# Reshaping a nanobody against shikimate kinase

Our target was bacterial shikimate kinase: MRIYLIGFMCSGKSTVGSLLSRSLNIPFYDVDEEVQKREGLSIPQIFEKKGEAYFRKLEFEVLKDLSEKENVVISTGGGLGANEEALNFMKSRGTTVFIDIPFEVFLERCKDSKERPLLKRPLDEIKNLFEERRKIYSKADIKVKGEKPPEEVVKEILLSLEGNALGG

Our starting nanobody, numbered sequentially along its chain, was: EVQLLESGGGEVQPGGSLRLSCAASGFTLEDYSMSWYRQAPGKQREWVSHISYDGKIKYAESVKGRFTISRDNAKNTLYLQMSSLRAEDTAVYYCARDSGLYLFGVDVWGQGTLVTVKP

In silico complex, binder last:
């Protein structure tokens, strides 16, 4: 059973992923954390020292490596889940879950994050980028409401996984 | 030191053409996603065009079919070919190292080059 969590930064993917992992008794991995572990560098340092192209290649390689595990919950960064090639790969290897949140919830949750510099852009630009990414994320197998408490989000995911298995 | 330096701005008549250049130093331009932005007097800065590190190109609706973004990796230079210019294209144009919806956003701005389309 491979479950991929995709969605915007600040959508709660890591919290939901950890809770879902405990409920299913399977390991949880975050692609961005594994990239940093492999490189011994933070993501900003990788971008600065090795470039964006290098990071994107490594990001997808880590996703592929983690996808060799038979039972796993994998959380992706906001960009990887909005990459159509990566999304198609994930859909071919397991179940993709889009943790959707309203734009206003995204702004509120990301407002004070020093590690999320996206919010330093003009608001109209952020909204346009948000809606562009939502179009791609919406191609996931399952869509859940991430504005709910994390335990309720996990319950919604579990119900959807049962429905998909029964519907078949 | 990482820097972006725009050039090629100036005055043109309506319907005219200009080619803007952006020389990158301190980094390899093709390893990053790059954008053009513009800011008209009294208005907010707005996105114009983007070329991703993997070569995918996007344009703002207002410039589609009139502007072409490109890069010359051997010269480490980004370009914006502008044609069919209109009065509303009058703005300071900025080159930007821009990773899109990513954690970093725009992390390097140029100083800008002024484009004036005469009424």
């Amino acid at each position: 059973m491979r479950i991929y969590l995709i969605g915007f930064m600040c959508s709660g993917k890591s919290t939901v992923g950890s809770l879902l992992s405990r409920s299913l008794n399977i390991p949880f991995y975050d692609v961005d954390e594994e990239v940093q572990k492999r490189e011994g560098l933070s993501i900003p340092q990788i971008f600065e020292k090795k470039g964006e192209a290098y990071f994107r290649k490594l990001e997808f390689e880590v996703l592929k490596d983690l996808s060799e595990k038979e039972n796993v919950v994998i959380s992706t960064g906001g960009g990887l889940g909005a990459n159509e090639e990566a999304l198609n790969f994930m859909k071919s290897r397991g179940t993709t879950v889009f943790i959707d949140i309203p734009f206003e919830v995204f702004l509120e949750r990301c407002k004070d994050s020093k590690e999320r510099p996206l919010l330093k852009r003009p608001l109209d630009e952020i909204k346009n980028l948000f809606e562009e990414r939502r179009k791609i994320y919406s191609k996931a197998d399952i869509k859940v409401k991430g504005e709910k408490p994390p335990e309720e989000v996990v319950k919604e995911i579990l119900l959807s996984l049962e429905g998909n298995a029964l519907g078949g | 030191e990482v820097q972006l330096l725009e050039s090629g701005g100036g005055e043109v008549q309506p319907g005219g053409s200009l080619r803007l250049s952006c020389a990158a130093s301190g980094f390899t331009l093709e390893d990053y996603s790059m954008s053009w932005y513009r800011q008209a007097p009294g208005k907010q800065r707005e996105w114009v065009s983007h070329i991703s590190y993997d070569g995918k190109i996007k344009y703002a609706e207002s410039v589609k079919g009139r502007f072409t973004i490109s890069r010359d990796n051997a010269k480490n230079t980004l370009y914006l070919q502008m044609s069919s210019l209109r009065a509303e294209d009058t703005a300071v144009y900025y080159c930007a190292r821009d990773s899109g919806l990513y954690l970093f956003g725009v992390d390097v701005w140029g100083q800008g080059t002024l484009v004036t389309v005469k009424p």

Every structure and outcome here came from computational predictions of the interface, not from measurement.

## 1. D31N+S99G+F104L

We began with three mutations. Binder Asp31 made backbone hydrogen bonds to target Glu52 and Ala53, Ser99 rested on target Phe47 and Glu52, and Phe104 grazed target Pro117.

This candidate gave a predicted affinity loss. The pose shifted, and although Asn31 kept the backbone bonds, Gly99 only brushed target Phe47. Losing the serine's packing may have contributed.

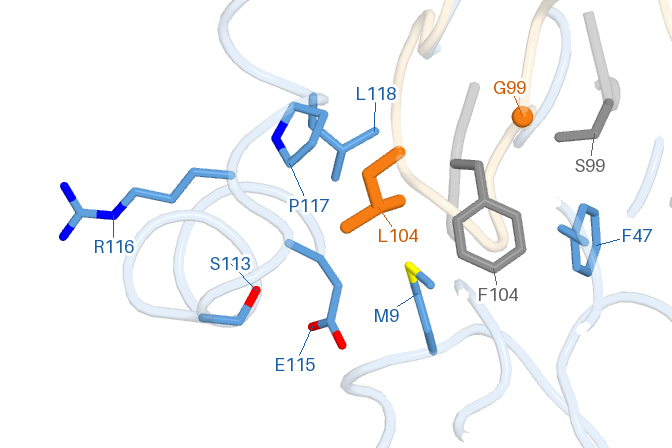
F104L and S99G near target Phe47 and Pro117, with old side chains gray, new ones orange and target residues blue. The close-ups each come from a single predicted structure, whose polar contacts are dashed; some don't hold up in repeat predictions, and the text doesn't count them.

## 2. Y32N+K58Y+R97Y

Binder Tyr32 hydrogen-bonded to the target's Phe47 backbone and lay against its Gly51 and Glu52. Lys58 skimmed target Glu132, and Arg97 formed a salt bridge with target Glu48.

Our model estimated that these mutations greatly diminished binding. No reliable pose emerged, perhaps because a ring and a charge pair disappeared together.

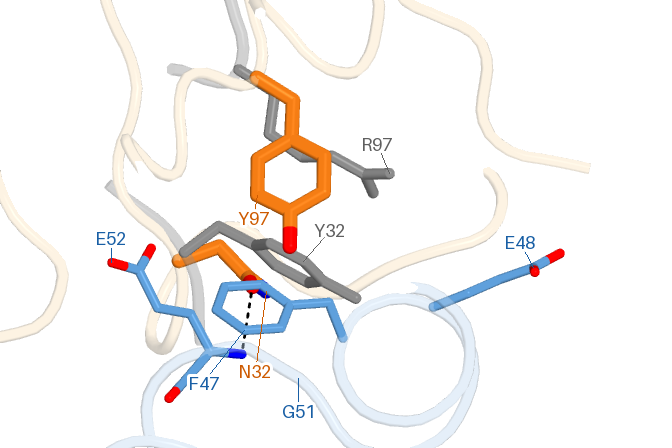
Y32N and R97Y beside target Phe47, Glu48, Gly51 and Glu52.

## 3. Y32H+Y53H+D98T

Alongside binder Tyr32, this candidate changed Tyr53, which covered target Glu52, Ala53 and Arg56, and Asp98, the salt-bridge partner of target Arg121.

The variant showed sharply reduced predicted binding and could not be placed with confidence. Histidines may have been too small to replace the tyrosines, and threonine lacked aspartate's charge.

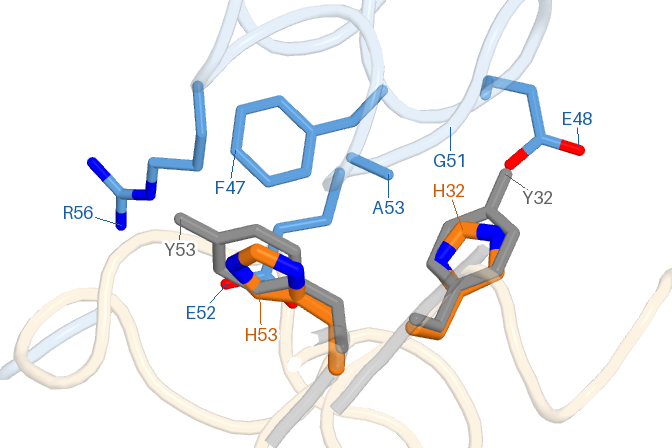
Y53H and Y32H with target Phe47, Glu52, Ala53 and Arg56.

## 4. D31N+L101Y+G105T

Binder Asp31 bonded through its backbone, while in CDR3, Leu101 had no consistent partner and Gly105 hardly reached target Arg121.

The prediction flagged a possible no-op for affinity, so the starting design stayed. Tyr101 now lay against target Asp32, Ile43 and Phe47, and Asn31 kept its bonds. The contacts did not explain why extra packing brought no gain.

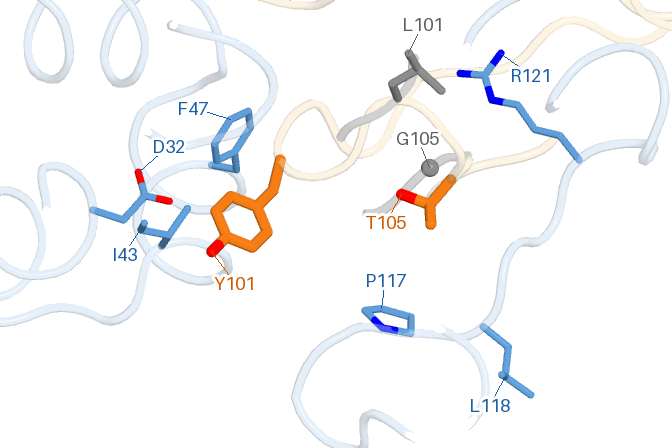
L101Y and G105T near target Asp32, Ile43, Phe47 and Arg121, with the old binder laid onto the new pose.

## 5. S33N+L101W+G105K

Those two loosely engaged CDR3 positions changed again, now with binder Ser33, which held target Glu52 through both backbone and side-chain hydrogen bonds.

Think of this one as a predicted downgrade to binding. It yielded no dependable pose. Asparagine may have spoiled serine's short-range bonding, or the larger loop residues may not have fitted.

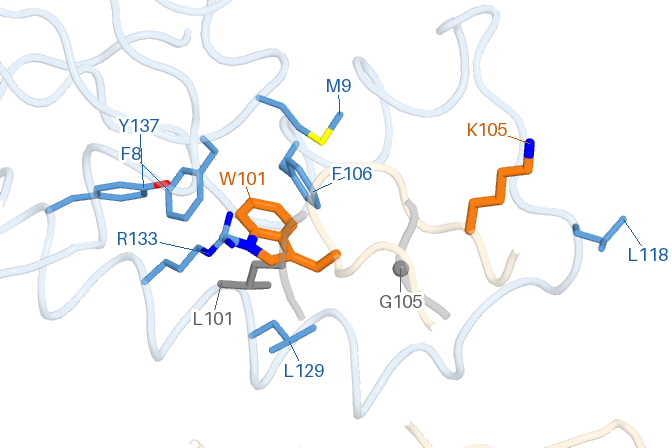
L101W and G105K with target Met9, Leu118, Leu129 and Arg133.

## 6. Y32E+S99R

Binder Tyr32 and Ser99 both touched target Phe47 and Glu52.

When these mutations entered the best design so far, predicted binding declined. In a shifted pose, Arg99 bonded to the target's Phe47 backbone, but Glu32 sat near target Glu52, and binder Arg97 lost its salt bridge. Repulsion between the glutamates plausibly added to the cost of removing the ring.

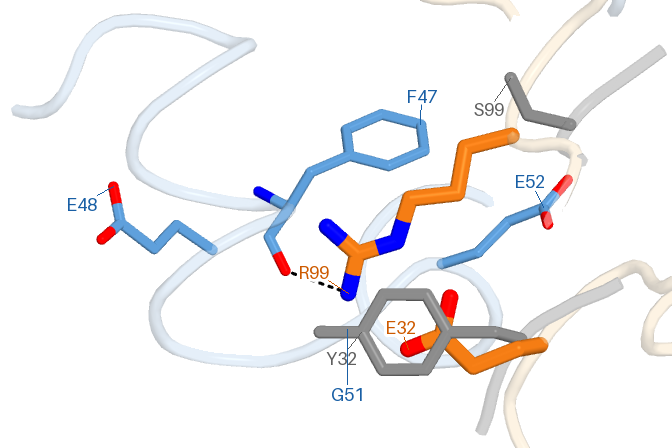
Y32E and S99R beside target Phe47, Glu48 and Glu52.

## 7. Y32E+Y53R

Here charges replaced both binder tyrosines that packed around target Glu52.

The result was a large predicted affinity loss, without a trustworthy pose. Since histidines had also fared badly, lost tyrosine packing seemed a likelier common cause than charge alone.

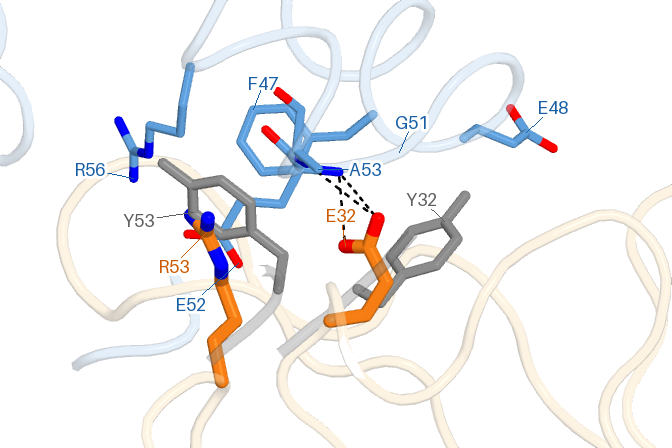
Y32E and Y53R with target Phe47, Glu52, Ala53 and Arg56.

## 8. L101Y+G105E+V106I

Back in CDR3, binder Leu101 still lacked a steady contact, and Gly105 and Val106 only grazed target Arg121.

Our model estimated that this trio boosted binding, making it the best design so far. Tyr101 hydrogen-bonded to the target's Asp32 and nestled against its Ile43, Phe47 and Phe55, while Ile106 leaned on target Arg121. A ring tipped with a hydroxyl seemed well suited to a greasy patch with an acidic edge. Still, L101Y had appeared in candidate 4 without a gain, so its companions probably mattered.

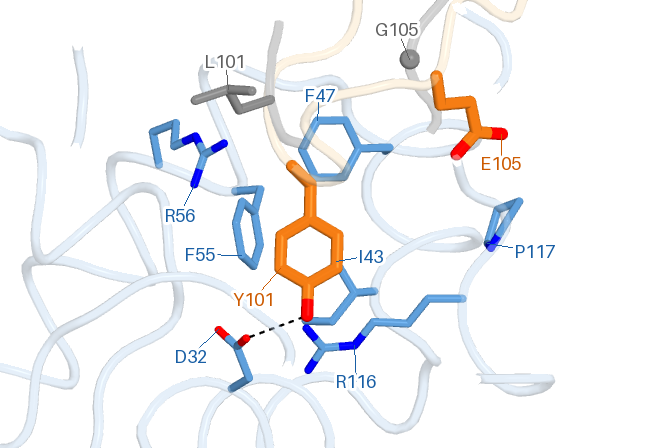
L101Y and G105E near target Asp32, Phe47, Phe55 and Pro117, with the old binder laid onto the new pose.

## 9. S33G+S99V+I106L

In that design, binder Ser33 bonded to target Glu52, Ser99 lightly touched target Phe47 and Glu52, and Ile106 met target Arg121.

This variant showed much weaker predicted binding and no convincing pose. Glycine removed a bonding hydroxyl, a plausible cause, though either other mutation could have shared the blame.

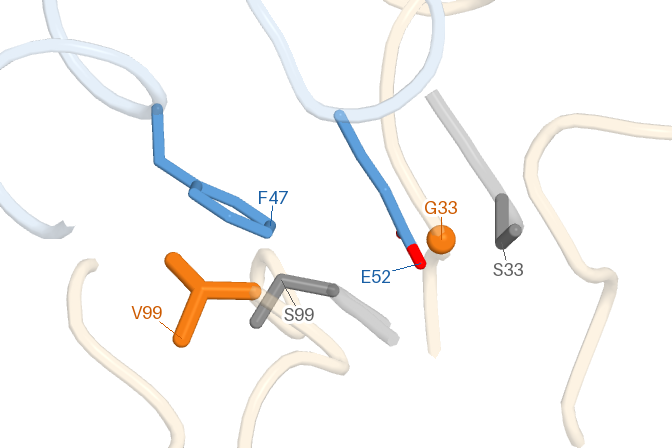
S33G and S99V beside target Phe47 and Glu52.

## 10. D31N+K58R

Binder Asp31 still paired its backbone with target Glu52 and Ala53, and Lys58 now formed a salt bridge with target Glu132.

The prediction flagged a possible large affinity gain, and both mutations were carried forward. Asn31 added packing on target Ala53, while Arg58 hydrogen-bonded to the target's Asn128 and lay along its Leu129 and Glu132. The pose shifted, bringing framework Tyr37 and Trp47 onto target Pro122, although binder Arg97 lost its salt bridge. Arginine's broad, bond-rich tip may have secured this helix, but neither mutation was tested alone.

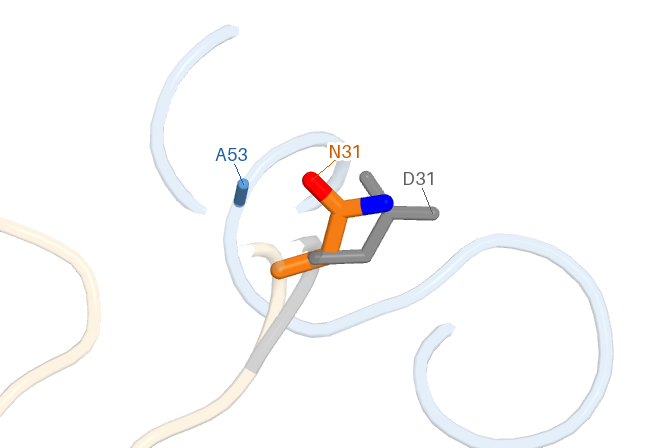
D31N beside target Ala53.

## 11. S33R+R58K+F104V

This candidate returned binder Arg58, on that helix, to lysine. It also changed Ser33, the partner of target Glu52, and Phe104, now seated on target Pro44 and Phe47.

Think of it as a major downgrade to predicted binding. With no reliable pose, we could only suspect that arginine crowded serine's niche while the other mutations gave up packing.

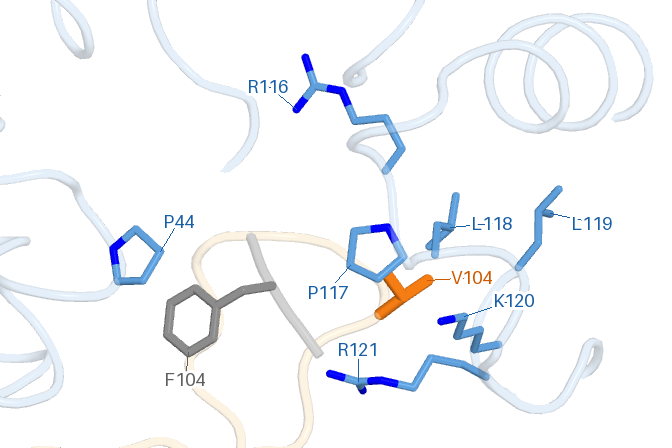
F104V near target Pro44, Pro117 and Arg121, with the variant laid onto the earlier design's pose.

## 12. Y102P+F104I+D107S

Binder Tyr102 touched target Leu118, Arg121, Glu125 and Leu129. Phe104 sat on target Pro44 and Phe47, and Asp107 had no regular partner.

When these mutations were introduced, predicted binding improved, giving a new best design so far. Pro102 fitted against target Met9, Leu118 and Leu129. Ile104 kept its predecessor's partners and added a backbone hydrogen bond to target Arg121. Binder Tyr101, which had drifted toward target Leu129 and Arg133, returned to target Asp32 and Ile43. Proline may have stiffened the loop in a shape suited to this nonpolar surface, though its effect was not isolated.

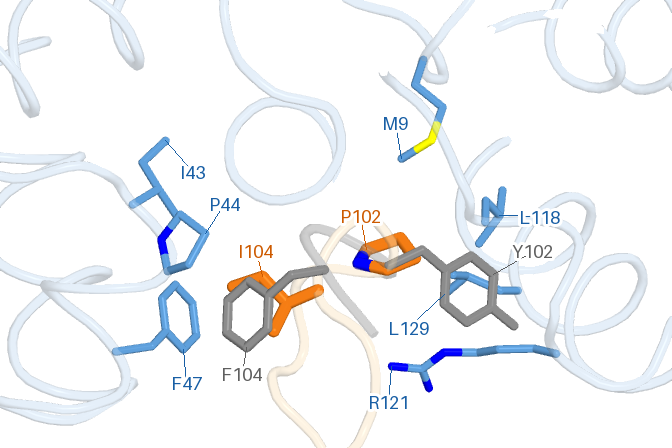
Y102P and F104I among target Met9, Pro44, Phe47, Leu118 and Arg121.

## 13. Y32R+Y53N

Binder Tyr32 still engaged target Phe47 and Gly51, and Tyr53 covered target Glu52, Ala53 and Arg56.

The pair produced a predicted affinity loss. Arg32 scarcely reached target Glu52, Asn53 packed on that residue alone, and binder Asn31 lost its backbone bonds. The rings had apparently helped hold their neighbor in place.

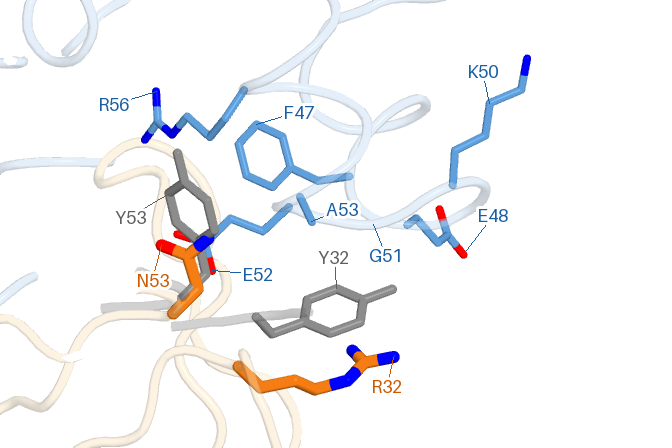
Y53N and Y32R with target Phe47, Glu52, Ala53 and Arg56.

## 14. L103Y+E105Q

Binder Leu103 rested on target Met9, and Glu105 formed a salt bridge with target Lys120.

Our model estimated that these mutations left binding about the same, and they were not kept. Tyr103 additionally reached target Arg116, while Gln105 touched target Lys120 without the charge pairing. Gains and losses may have cancelled.

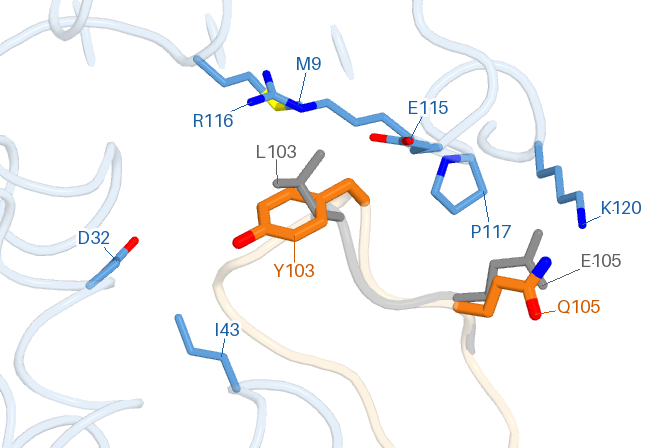
L103Y and E105Q near target Met9, Arg116 and Lys120.

## 15. Y53D+R58K+S99N

Binder Tyr53 packed around target Glu52, Arg58 bonded to target Asn128, and Ser99 met target Phe47.

The variant showed greatly reduced predicted binding, and its pose was uncertain. Aspartate would have traded a ring for a negative charge near target Glu52, but disturbing three contact sites obscured the cause.

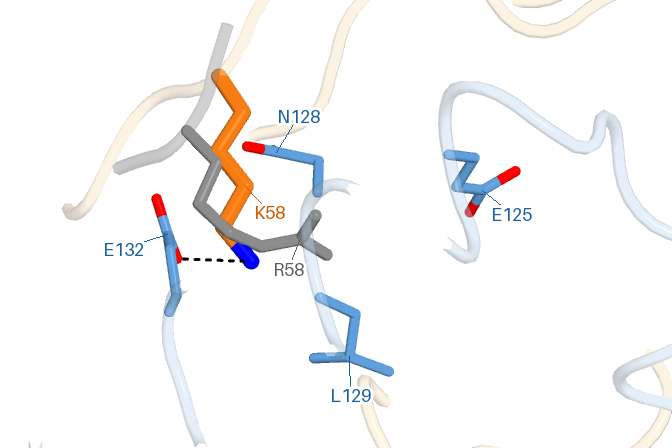
R58K beside target Glu125, Asn128, Leu129 and Glu132.

## 16. Y59Q+L103Y+E105D

Binder Tyr59 brushed target Asn128, while Leu103 and Glu105 held target Met9 and Lys120, respectively.

The prediction flagged these mutations as possibly neutral for affinity, and none was retained. Tyr103 hydrogen-bonded to target Arg116, and the shorter Asp105 left target Lys120 for Pro117. The new bond perhaps offset the lost salt bridge.

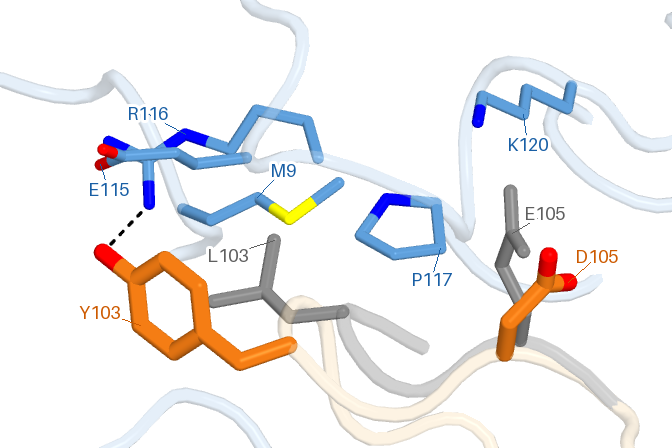
L103Y and E105D near target Met9, Arg116, Pro117 and Lys120.

## What the predictions favored

The best design overall was candidate 12, predicted to bind far better than the start. It carried D31N+K58R+L101Y+Y102P+F104I+G105E+V106I+D107S.

Its sequence was: EVQLLESGGGEVQPGGSLRLSCAASGFTLENYSMSWYRQAPGKQREWVSHISYDGKIRYAESVKGRFTISRDNAKNTLYLQMSSLRAEDTAVYYCARDSGYPLIEISVWGQGTLVTVKP

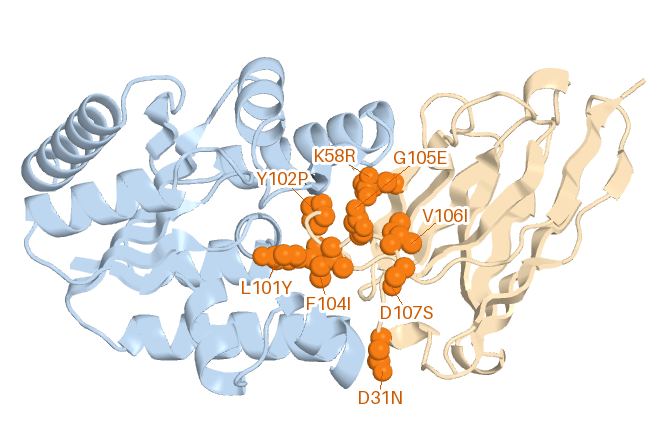
The whole final complex, with the target pale blue, the binder pale orange and side chains that differ from the start as orange spheres.

So what did this target want? Around its Glu52, the predictions favored backbone bonds from binder position 31, tyrosines at 32 and 53, and a small hydroxyl at 33. They favored designs with arginine at 58, against the target helix bearing Asn128.

In CDR3, they favored Ser99 against target Phe47, Tyr101 bridging a nonpolar patch and target Asp32, and nonpolar side chains at 102, 104 and 106. Binder Asp98 kept its charge pairing with target Arg121. Positions 103 and 105 tolerated alternatives, and the salt bridge to target Lys120 appeared replaceable.

The predictions discouraged replacing binder Tyr32, Ser33, Tyr53 or Ser99, and placing new acidic side chains beside target Glu52. Every candidate that changed one of those four fared worse, although the mutations always came in groups, so each residue's share remained an inference.